# Substitutions in a helical minibinder against ribosomal protein eL31

A lone tryptophan, the only one in large ribosomal subunit protein eL31, marked the site studied here, amid a few other nonpolar side chains and many lysines and arginines. The binder was a 68-residue helical miniprotein. All structures and binding effects were predicted by computation, and none was measured experimentally.

Target sequence: MAPAKKGGEKKKGRSAINEVVTREYTINIHKRIHGVGFKKRAPRALKEIRKFAMKEMGTPDVRIDTRFNKAVWAKGIRNVPYRIRVQLSRKRNDEDSPNKLYTLVTYVPVTTFKNLQTVNVDEN

Starting binder: SEEERKEIEMNLIIYADLINIAIIMREDLKEKIAAEEDSKELKRLKKMYEDFKEFKKDNIKEYIRLLQ

Predicted complex (target, then binder):
């Protein structure tokens, strides 16, 4: 008899700031830009996405993948998606920068947001 | 103040990102427009292209304003 395997039961939010880590999140953009005038919705949305990544990964250096921008803005600057699935990857800077770590924001295509939760992505 | 400086720096990053976004999206739309044969979809794509053109201009103005 073998005990049940402990798949995916890792404590979340406990990783050290210096660790390389990748997690998937869902960002509710609609609530973050509610009530914002039409011309300021895209700047606000981008600002909120950057702030989310900085908060969750603890790095001031946030870089946004080109494919993320193509997906988010695919319907025009006036049609900001309500929710997005993102992968936030905290990575080591290889250059002499003031920050040893940065966070890369990448797009995760999904067909539904139902039952999607924050998850660690395989680091192996 | 330090808080004002950080806010200005964040806004400069945001506007620079938005300018780059407009450049990238207009390039992507040029390819889609060249390949599109349906006249209704073509009008939609050209409208988006013009929207990103105006978006780029607006964000360049904001970026310059923050630099004084």
């Amino acid at each position: 008899m073998a005990p049940a395997k402990k798949g995916g039961e890792k404590k979340k939010g406990r990783s050290a700031i210096n660790e390389v880590v990748t997690r998937e999140y869902t960002i509710n953009i609609h609530k973050r830009i509610h009530g914002v005038g039409f011309k300021k919705r895209a700047p606000r949305a981008l600002k909120e996405i950057r702030k989310f990544a900085m908060k969750e990964m603890g790095t001031p250096d946030v870089r946004i993948d080109t494919r993320f921008n193509k997906a988010v803005w695919a319907k025009g600057i006036r049609n900001v998606p309500y929710r997005i699935r993102v992968q936030l990857s905290r990575k080591r800077n290889d250059e002499d920068s003031p920050n040893k770590l940065y966070t890369l924001v990448t797009y995760v295509p999904v067909t539904t947001f139902k039952n999607l939760q924050t998850v660690n992505v395989d680091e192996n | 103040s330090e808080e004002e400086r950080k806010e200005i720096e964040m806004n400069l990053i945001i506007y620079a990102d938005l300018i780059n976004i407009a450049i990238i999206m207009r390039e992507d739309l040029k390819e889609k427009i060249a390949a599109e044969e349906d006249s209704k979809e073509l009008k939609r794509l050209k409208k988006m292209y013009e929207d990103f053109k105006e978006f780029k201009k607006d964000n360049i103005k904001e970026y310059i304003r923050l630099l004084q």

The binder's first helix lay along the target's helical surface from Pro43 to Trp73, while its second met the target loop from Lys75 to Arg78. Each mutant was made from the best design so far, the incumbent, and compared with it.

## Ile14→Val, Ile24→Met

In the first helix, Ile14 rested against target Pro43, Leu46, Lys47 and Arg50, and Ile24 against target Thr66 and Lys70. The predicted effect was positive, and this mutant became the incumbent.

The smaller Val14 gave up target Arg50, which binder Met10 picked up. Met24 added target Asn69, perhaps through its longer, flexible reach. Either substitution could have supplied the gain.

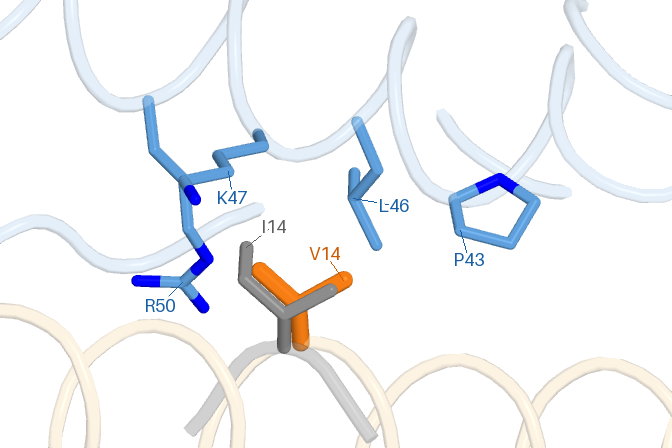
Ile14→Val beside target Pro43, Leu46, Lys47 and Arg50, with the old side chain gray, the new one orange and target residues blue. Throughout, dashed lines are the polar contacts of just the one model drawn; the discussion ignores those that don't recur across predictions.

## Tyr15→Phe, Leu18→Phe, Phe52→Met, Phe55→Tyr

Binder Tyr15 touched target Pro43, and Leu18 touched Pro43 and Leu46. In the second helix, Phe52 covered target Gly76 and Ile77, and Phe55 covered Ala42 and Ile77. The mutant scored far below the incumbent.

Phe15 lost its contact, while Phe18 kept leucine's partners. Met52 shifted to target Trp73 and Ile77, and Tyr55 to Pro43 and Trp73. Larger side chains at 18 and 55 may have crowded this nonpolar patch.

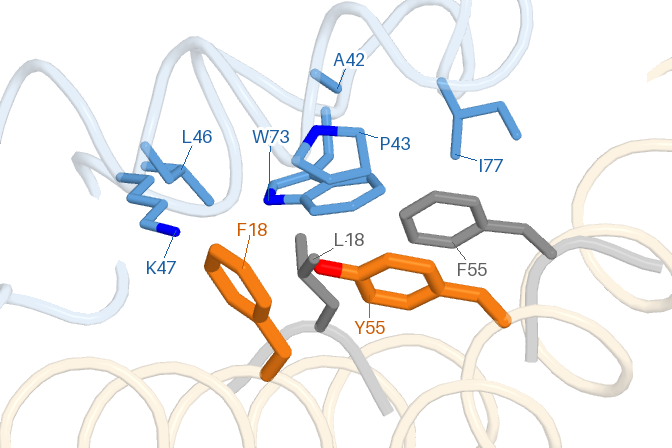
Leu18→Phe and Phe55→Tyr near target Ala42, Pro43, Leu46, Trp73 and Ile77.

## Met10→Phe, Val14→Ile, Met24→Ile, Phe55→His

Binder Met10 lay across target Lys47, Arg50 and Met54. Val14 and Met24, which reverted here, and Phe55 held the contacts described above. The predicted effect was about neutral, so the incumbent stayed.

Phe10 exchanged target Met54 for Lys51, Ile14 kept valine's partners, Ile24 lost Asn69, and His55 retained only Ile77. Binder Met25 and Phe52 gained target Trp73, possibly offsetting these losses and a broken salt bridge from binder Glu7 to target Lys47.

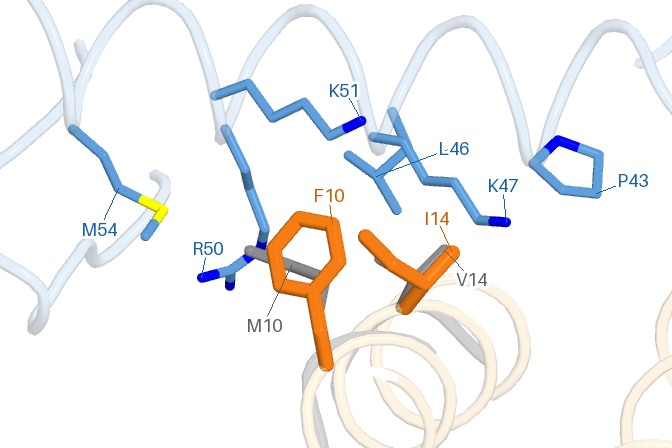
Met10→Phe and Val14→Ile with target Pro43, Leu46, Lys47, Arg50, Lys51 and Met54.

## Ile13→Glu, Met24→Glu, Tyr49→Ala

Binder Ile13 leaned on target Arg50, Met24 spanned target Thr66, Asn69 and Lys70, and Tyr49 had no stable target contact. This mutant was a poorer predicted binder.

Glu13 formed a salt bridge with target Arg50, but Glu24 only grazed Thr66, and Ala49 touched nothing on the target. The new ion pair, probably exposed to water, may not have repaid the packing lost at 24.

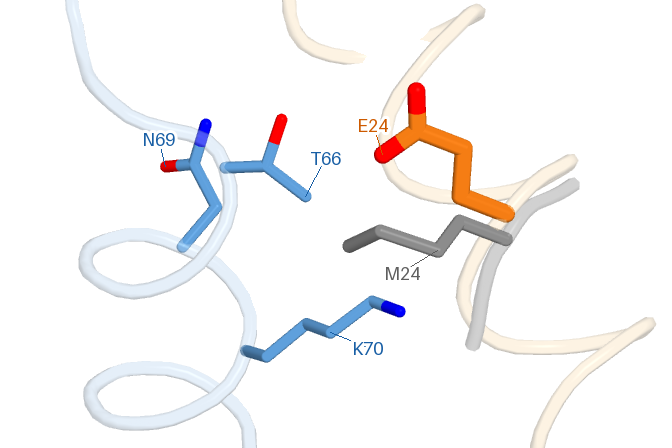
Met24→Glu beside target Thr66, Asn69 and Lys70.

## Glu7→Asn, Ile13→Met, Leu18→Phe

Binder Glu7 paired with target Lys47, while Ile13 sat on target Arg50 and Leu18 on Pro43 and Leu46. The predicted effect was negative.

Neither Asn7 nor Met13 held a contact, and binder Met10 lost all three partners. Phe18 left target Leu46 for Lys47 and Trp73, keeping Pro43. Several other binder residues also gained Trp73, but the loosened start of the first helix apparently mattered more.

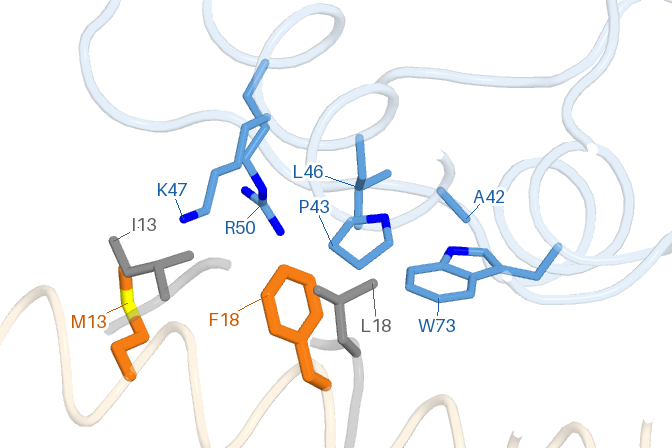
Leu18→Phe and Ile13→Met near target Pro43, Leu46, Lys47, Arg50 and Trp73.

## Ile21→Gly, Met24→Leu

Binder Ile21 nestled against target Asn69 and Trp73, one helical turn from Met24 and its partners Thr66, Asn69 and Lys70. The mutant scored below the incumbent.

Gly21 and Leu24 barely reached target Asn69 and Thr66, respectively, and binder Asp17 lost its salt bridge to target Arg50. Glycine likely left a gap and may also have destabilized the helix.

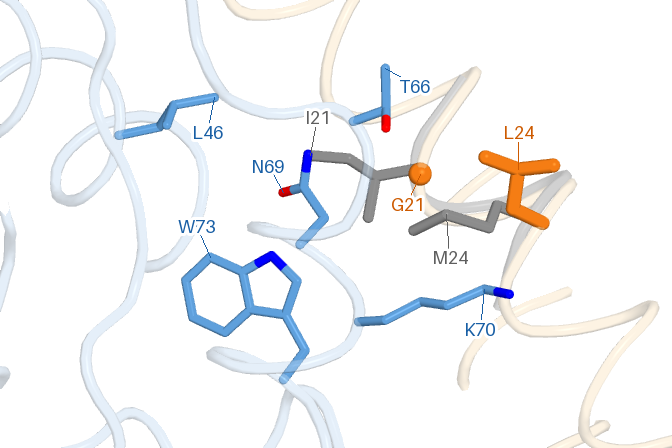
Ile21→Gly and Met24→Leu facing target Thr66, Asn69, Lys70 and Trp73.

## Glu7→Gln, Asn11→Tyr, Leu18→Ile, Ile21→Leu

Binder Glu7 and Asn11 engaged target Lys47 by a salt bridge and a hydrogen bond. Leu18 lay on target Pro43 and Leu46, and Ile21 on Asn69 and Trp73. The result was a much poorer predicted binder.

Gln7 hardly met target Lys47, and binder Asp17 left target Leu46. Yet Tyr11 kept the hydrogen bond, and Ile18 and Leu21 kept their predecessors' partners. The contacts did not explain so large a drop; altered branching at 18 and 21 was one possibility.

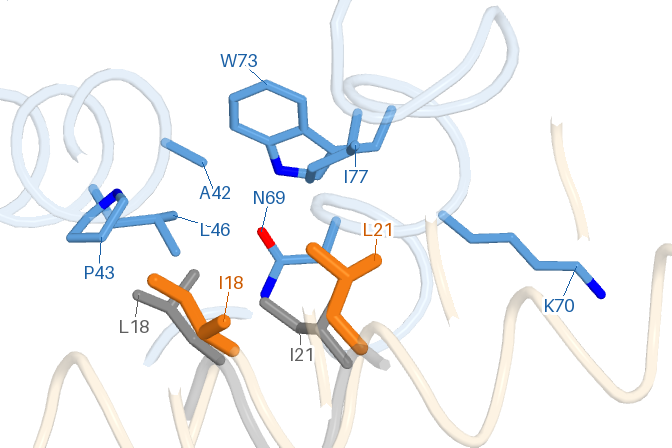
Leu18→Ile and Ile21→Leu near target Pro43, Leu46, Asn69 and Trp73.

## Met10→Phe, Val14→Ile, Asn20→Gln, Lys40→Glu

Binder Met10 touched target Lys47, Arg50 and Met54, and Val14 touched Pro43, Leu46 and Lys47. Binder Asn20 and Lys40 had no lasting contacts. The mutant scored level with the incumbent and was not kept.

Phe10 again traded target Met54 for Lys51, and Ile14 traded Pro43 for Arg50. Gln20 and Glu40 stayed clear of the target. Positions 10 and 14 seemed to tolerate these nonpolar alternatives, even though binder Glu7 again lost its salt bridge.

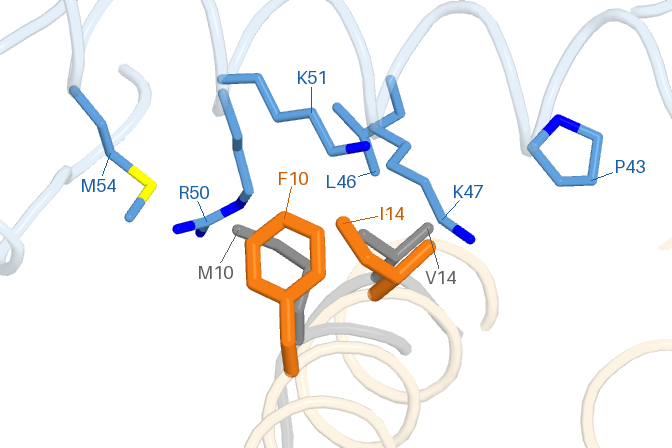
Met10→Phe and Val14→Ile among target Pro43, Leu46, Lys47, Arg50, Lys51 and Met54.

## Glu7→Val, Phe52→Trp, Phe55→Glu

Binder Glu7 bridged to target Lys47. Phe52 and Phe55 shared target Ile77, also touching Gly76 and Ala42, respectively. Predicted binding was essentially unchanged, and the incumbent remained.

Val7 made no contact, and Trp52 lay against target Trp73 and Ile77. Glu55 kept Ile77 and took over the salt bridge to target Arg78 from binder Asp51. Neither an acid at 7 nor a ring at 55 appeared essential here.

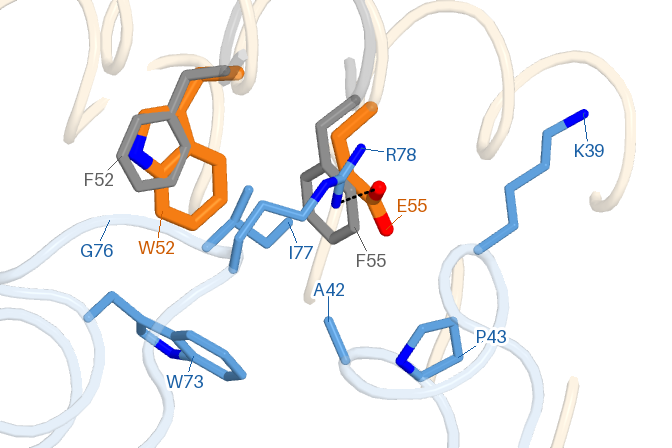
Phe52→Trp and Phe55→Glu near target Trp73, Gly76, Ile77 and Arg78.

## Ile8→Thr, Asn11→Asp, Glu62→Ile

Binder Ile8 had no steady target partner, Asn11 hydrogen-bonded to target Lys47, and Glu62 brushed target Lys40. This mutant scored above the incumbent and replaced it.

Asp11 turned the hydrogen bond into a salt bridge, while Thr8 and Ile62 made no stable contacts. Adding charge with almost no change in shape was the likeliest benefit on this basic surface, though Asp11 was never tested alone.

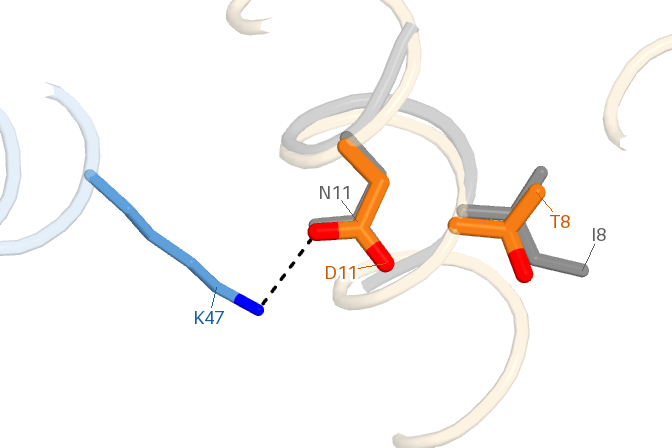
Asn11→Asp and Ile8→Thr with target Lys47.

## Glu7→Arg, Phe52→Leu

Binder Glu7 still paired with target Lys47, and Phe52 covered target Gly76 and Ile77. Together, the substitutions had a negative predicted effect.

Arg7 scarcely touched target Lys47, and Leu52 kept only Ile77. Binder Ile13, Met25 and Met48 each lost a contact, although Asp58 gained a salt bridge to target Lys39. Charge repulsion and thinner coverage of the loop were both plausible causes.

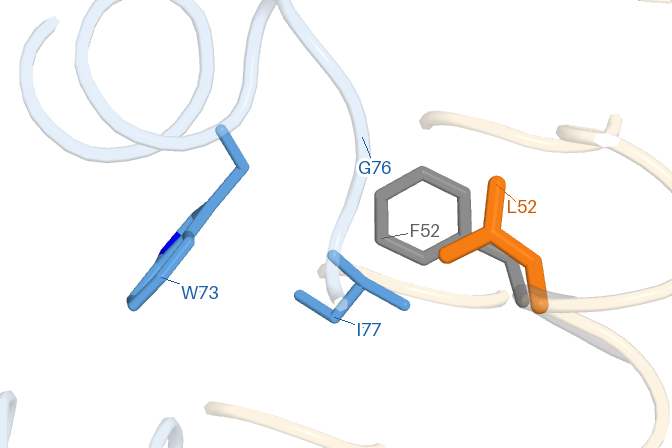
Phe52→Leu beside target Trp73, Gly76 and Ile77.

## Ile21→Val, Asp28→Leu, Asp51→Gln

Binder Ile21 contacted target Asn69 and Trp73, while Asp28 and Asp51 formed salt bridges with target Lys70 and Arg78. The mutant was neither a better nor a poorer predicted binder, and was set aside.

Val21, branched like isoleucine, preserved both contacts. Leu28 and Gln51 lost the ion pairs but still lay against the same target residues, suggesting that packing could stand in for charge there.

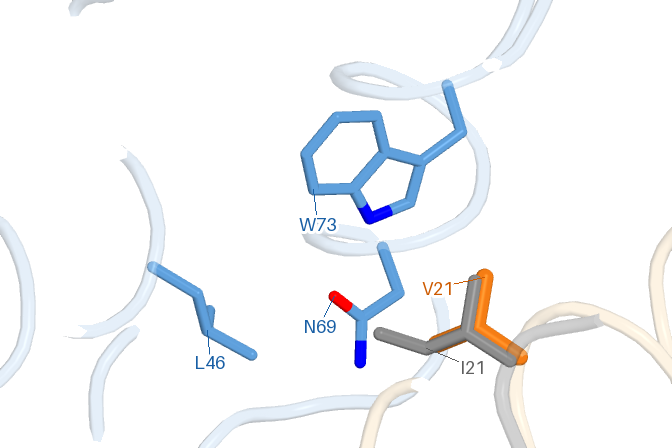
Ile21→Val with target Leu46, Asn69 and Trp73.

## Asn20→Gln, Glu27→Arg, Phe55→Ala, Asn59→Ser

Binder Asn20 and Glu27 lacked steady contacts, Phe55 touched target Ala42 and Ile77, and Asn59 skimmed target Pro43. The mutant was a better predicted binder and became the incumbent.

Of the new residues, only Ala55 held a target contact, with Ile77. Elsewhere, binder Ile21 gained target Leu46 as binder Asp17 lost it, Phe52 gained target Trp73, and Glu54 bridged to target Arg78. Less bulk at 55 and 59 may have let the helices settle more snugly, but no substitution was isolated.

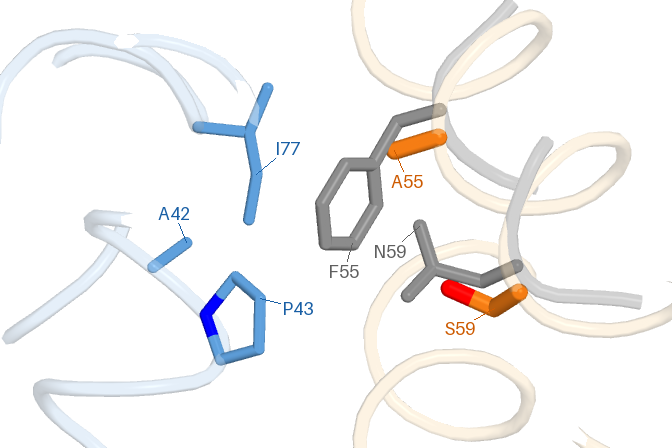
Phe55→Ala and Asn59→Ser near target Ala42, Pro43 and Ile77.

## Glu7→Arg, Leu18→Lys

Binder Glu7 now bridged to both target Lys47 and Lys51, and Leu18 remained on target Pro43 and Leu46. The predicted effect was strongly negative.

The binder shifted position, and neither new residue held a contact. Binder Met10 lost target Met54, and Glu54 lost target Arg78. Lysine was probably ill suited to a nonpolar patch ringed by positive charge, and Arg7 may have added repulsion.

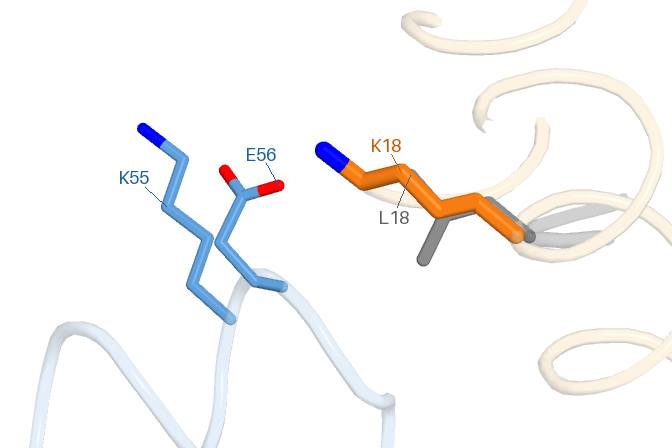
Leu18→Lys with target Lys55 and Glu56, the incumbent binder overlaid on the mutant's pose.

## Val14→Leu, Met24→Asp, Asp51→Gly, Glu54→Phe

Binder Val14 sat against target Pro43, Leu46 and Lys47, and Met24 against Thr66, Asn69 and Lys70. Asp51 and Glu54 both paired with target Arg78. The mutant fell far below the incumbent in score.

No reliable binding pose emerged, so new contacts could not be assigned. Removing both acids near target Arg78 while putting a charge at packing position 24 may have weakened both helices' hold.

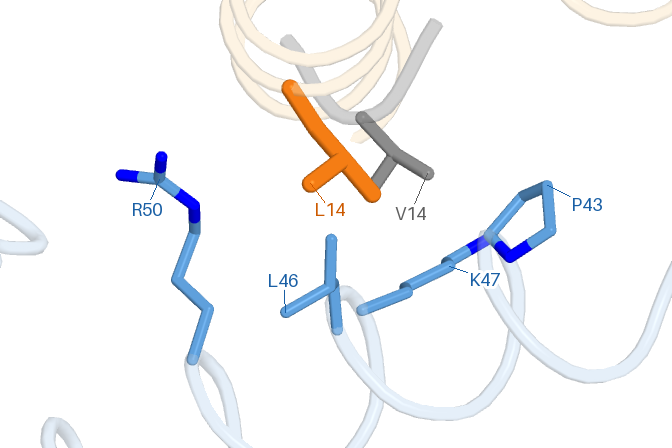
Val14→Leu with target Pro43, Leu46, Lys47 and Arg50.

## Tyr15→Ile, Asp17→Ile, Ile21→Asn, Met25→Tyr

Binder Tyr15 touched target Pro43, Asp17 paired with target Arg50, Ile21 spanned Leu46, Asn69 and Trp73, and Met25 lay on Lys70. This was a far poorer predicted binder.

The mutant's placement was too uncertain to read contacts from. Losing a salt bridge and making central position 21 polar were reasonable suspects.

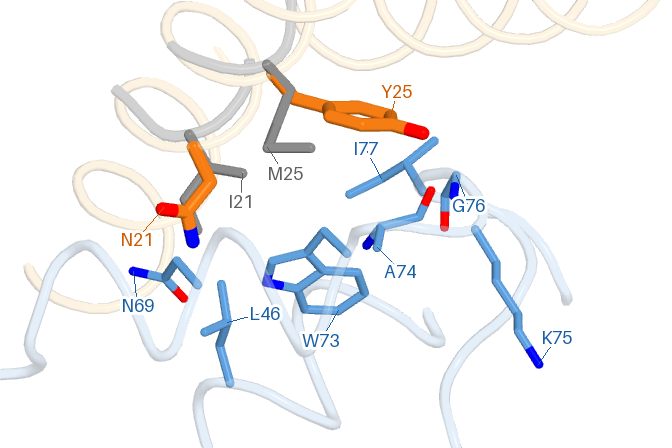
Ile21→Asn and Met25→Tyr, overlaid on the incumbent's pose, near target Leu46, Asn69, Trp73 and Ile77.

## The final design and the target's preferences

The best design carried Ile8→Thr, Asn11→Asp, Ile14→Val, Asn20→Gln, Ile24→Met, Glu27→Arg, Phe55→Ala, Asn59→Ser and Glu62→Ile. It scored far above the starting binder, with a confidently predicted interface.

Final binder: SEEERKETEMDLIVYADLIQIAIMMRRDLKEKIAAEEDSKELKRLKKMYEDFKEAKKDSIKIYIRLLQ

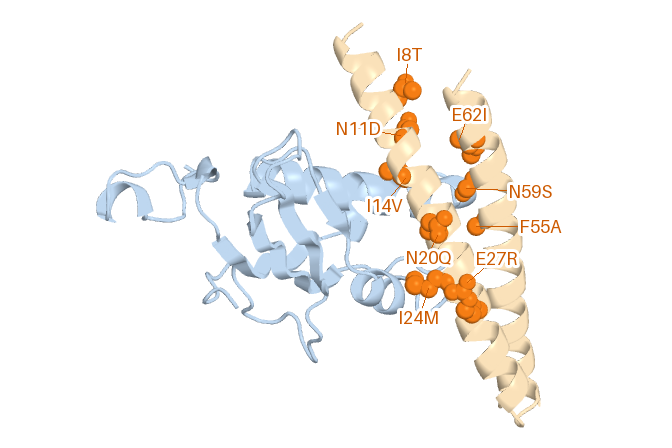
The final complex, with the target pale blue, the binder pale orange and side chains that differ from the start as orange spheres.

The predictions favored a nonpolar stripe along the binder's first helix: methionine or phenylalanine at 10, valine or isoleucine at 14, leucine at 18 over target Pro43 and Leu46, isoleucine or valine at 21 against target Trp73, and methionine at 24, where isoleucine was tolerated. On the second helix, they favored an aromatic residue at 52 over target Ile77, with alanine sufficient at 55.

Around this core, the favored design set acids against the target's basic residues: binder 7 and 11 at Lys47, 17 at Arg50, 28 at Lys70, and 51 and 54 at Arg78. Those at 7, 28 and 51 could be replaced in some combinations without predicted loss.

Because substitutions came in groups, the cautions remained inferences. The predictions argued against arginine at binder position 7, any tested replacement of Leu18, glycine, asparagine or leucine at 21, acids or leucine at 24, and removing both acids that faced target Arg78.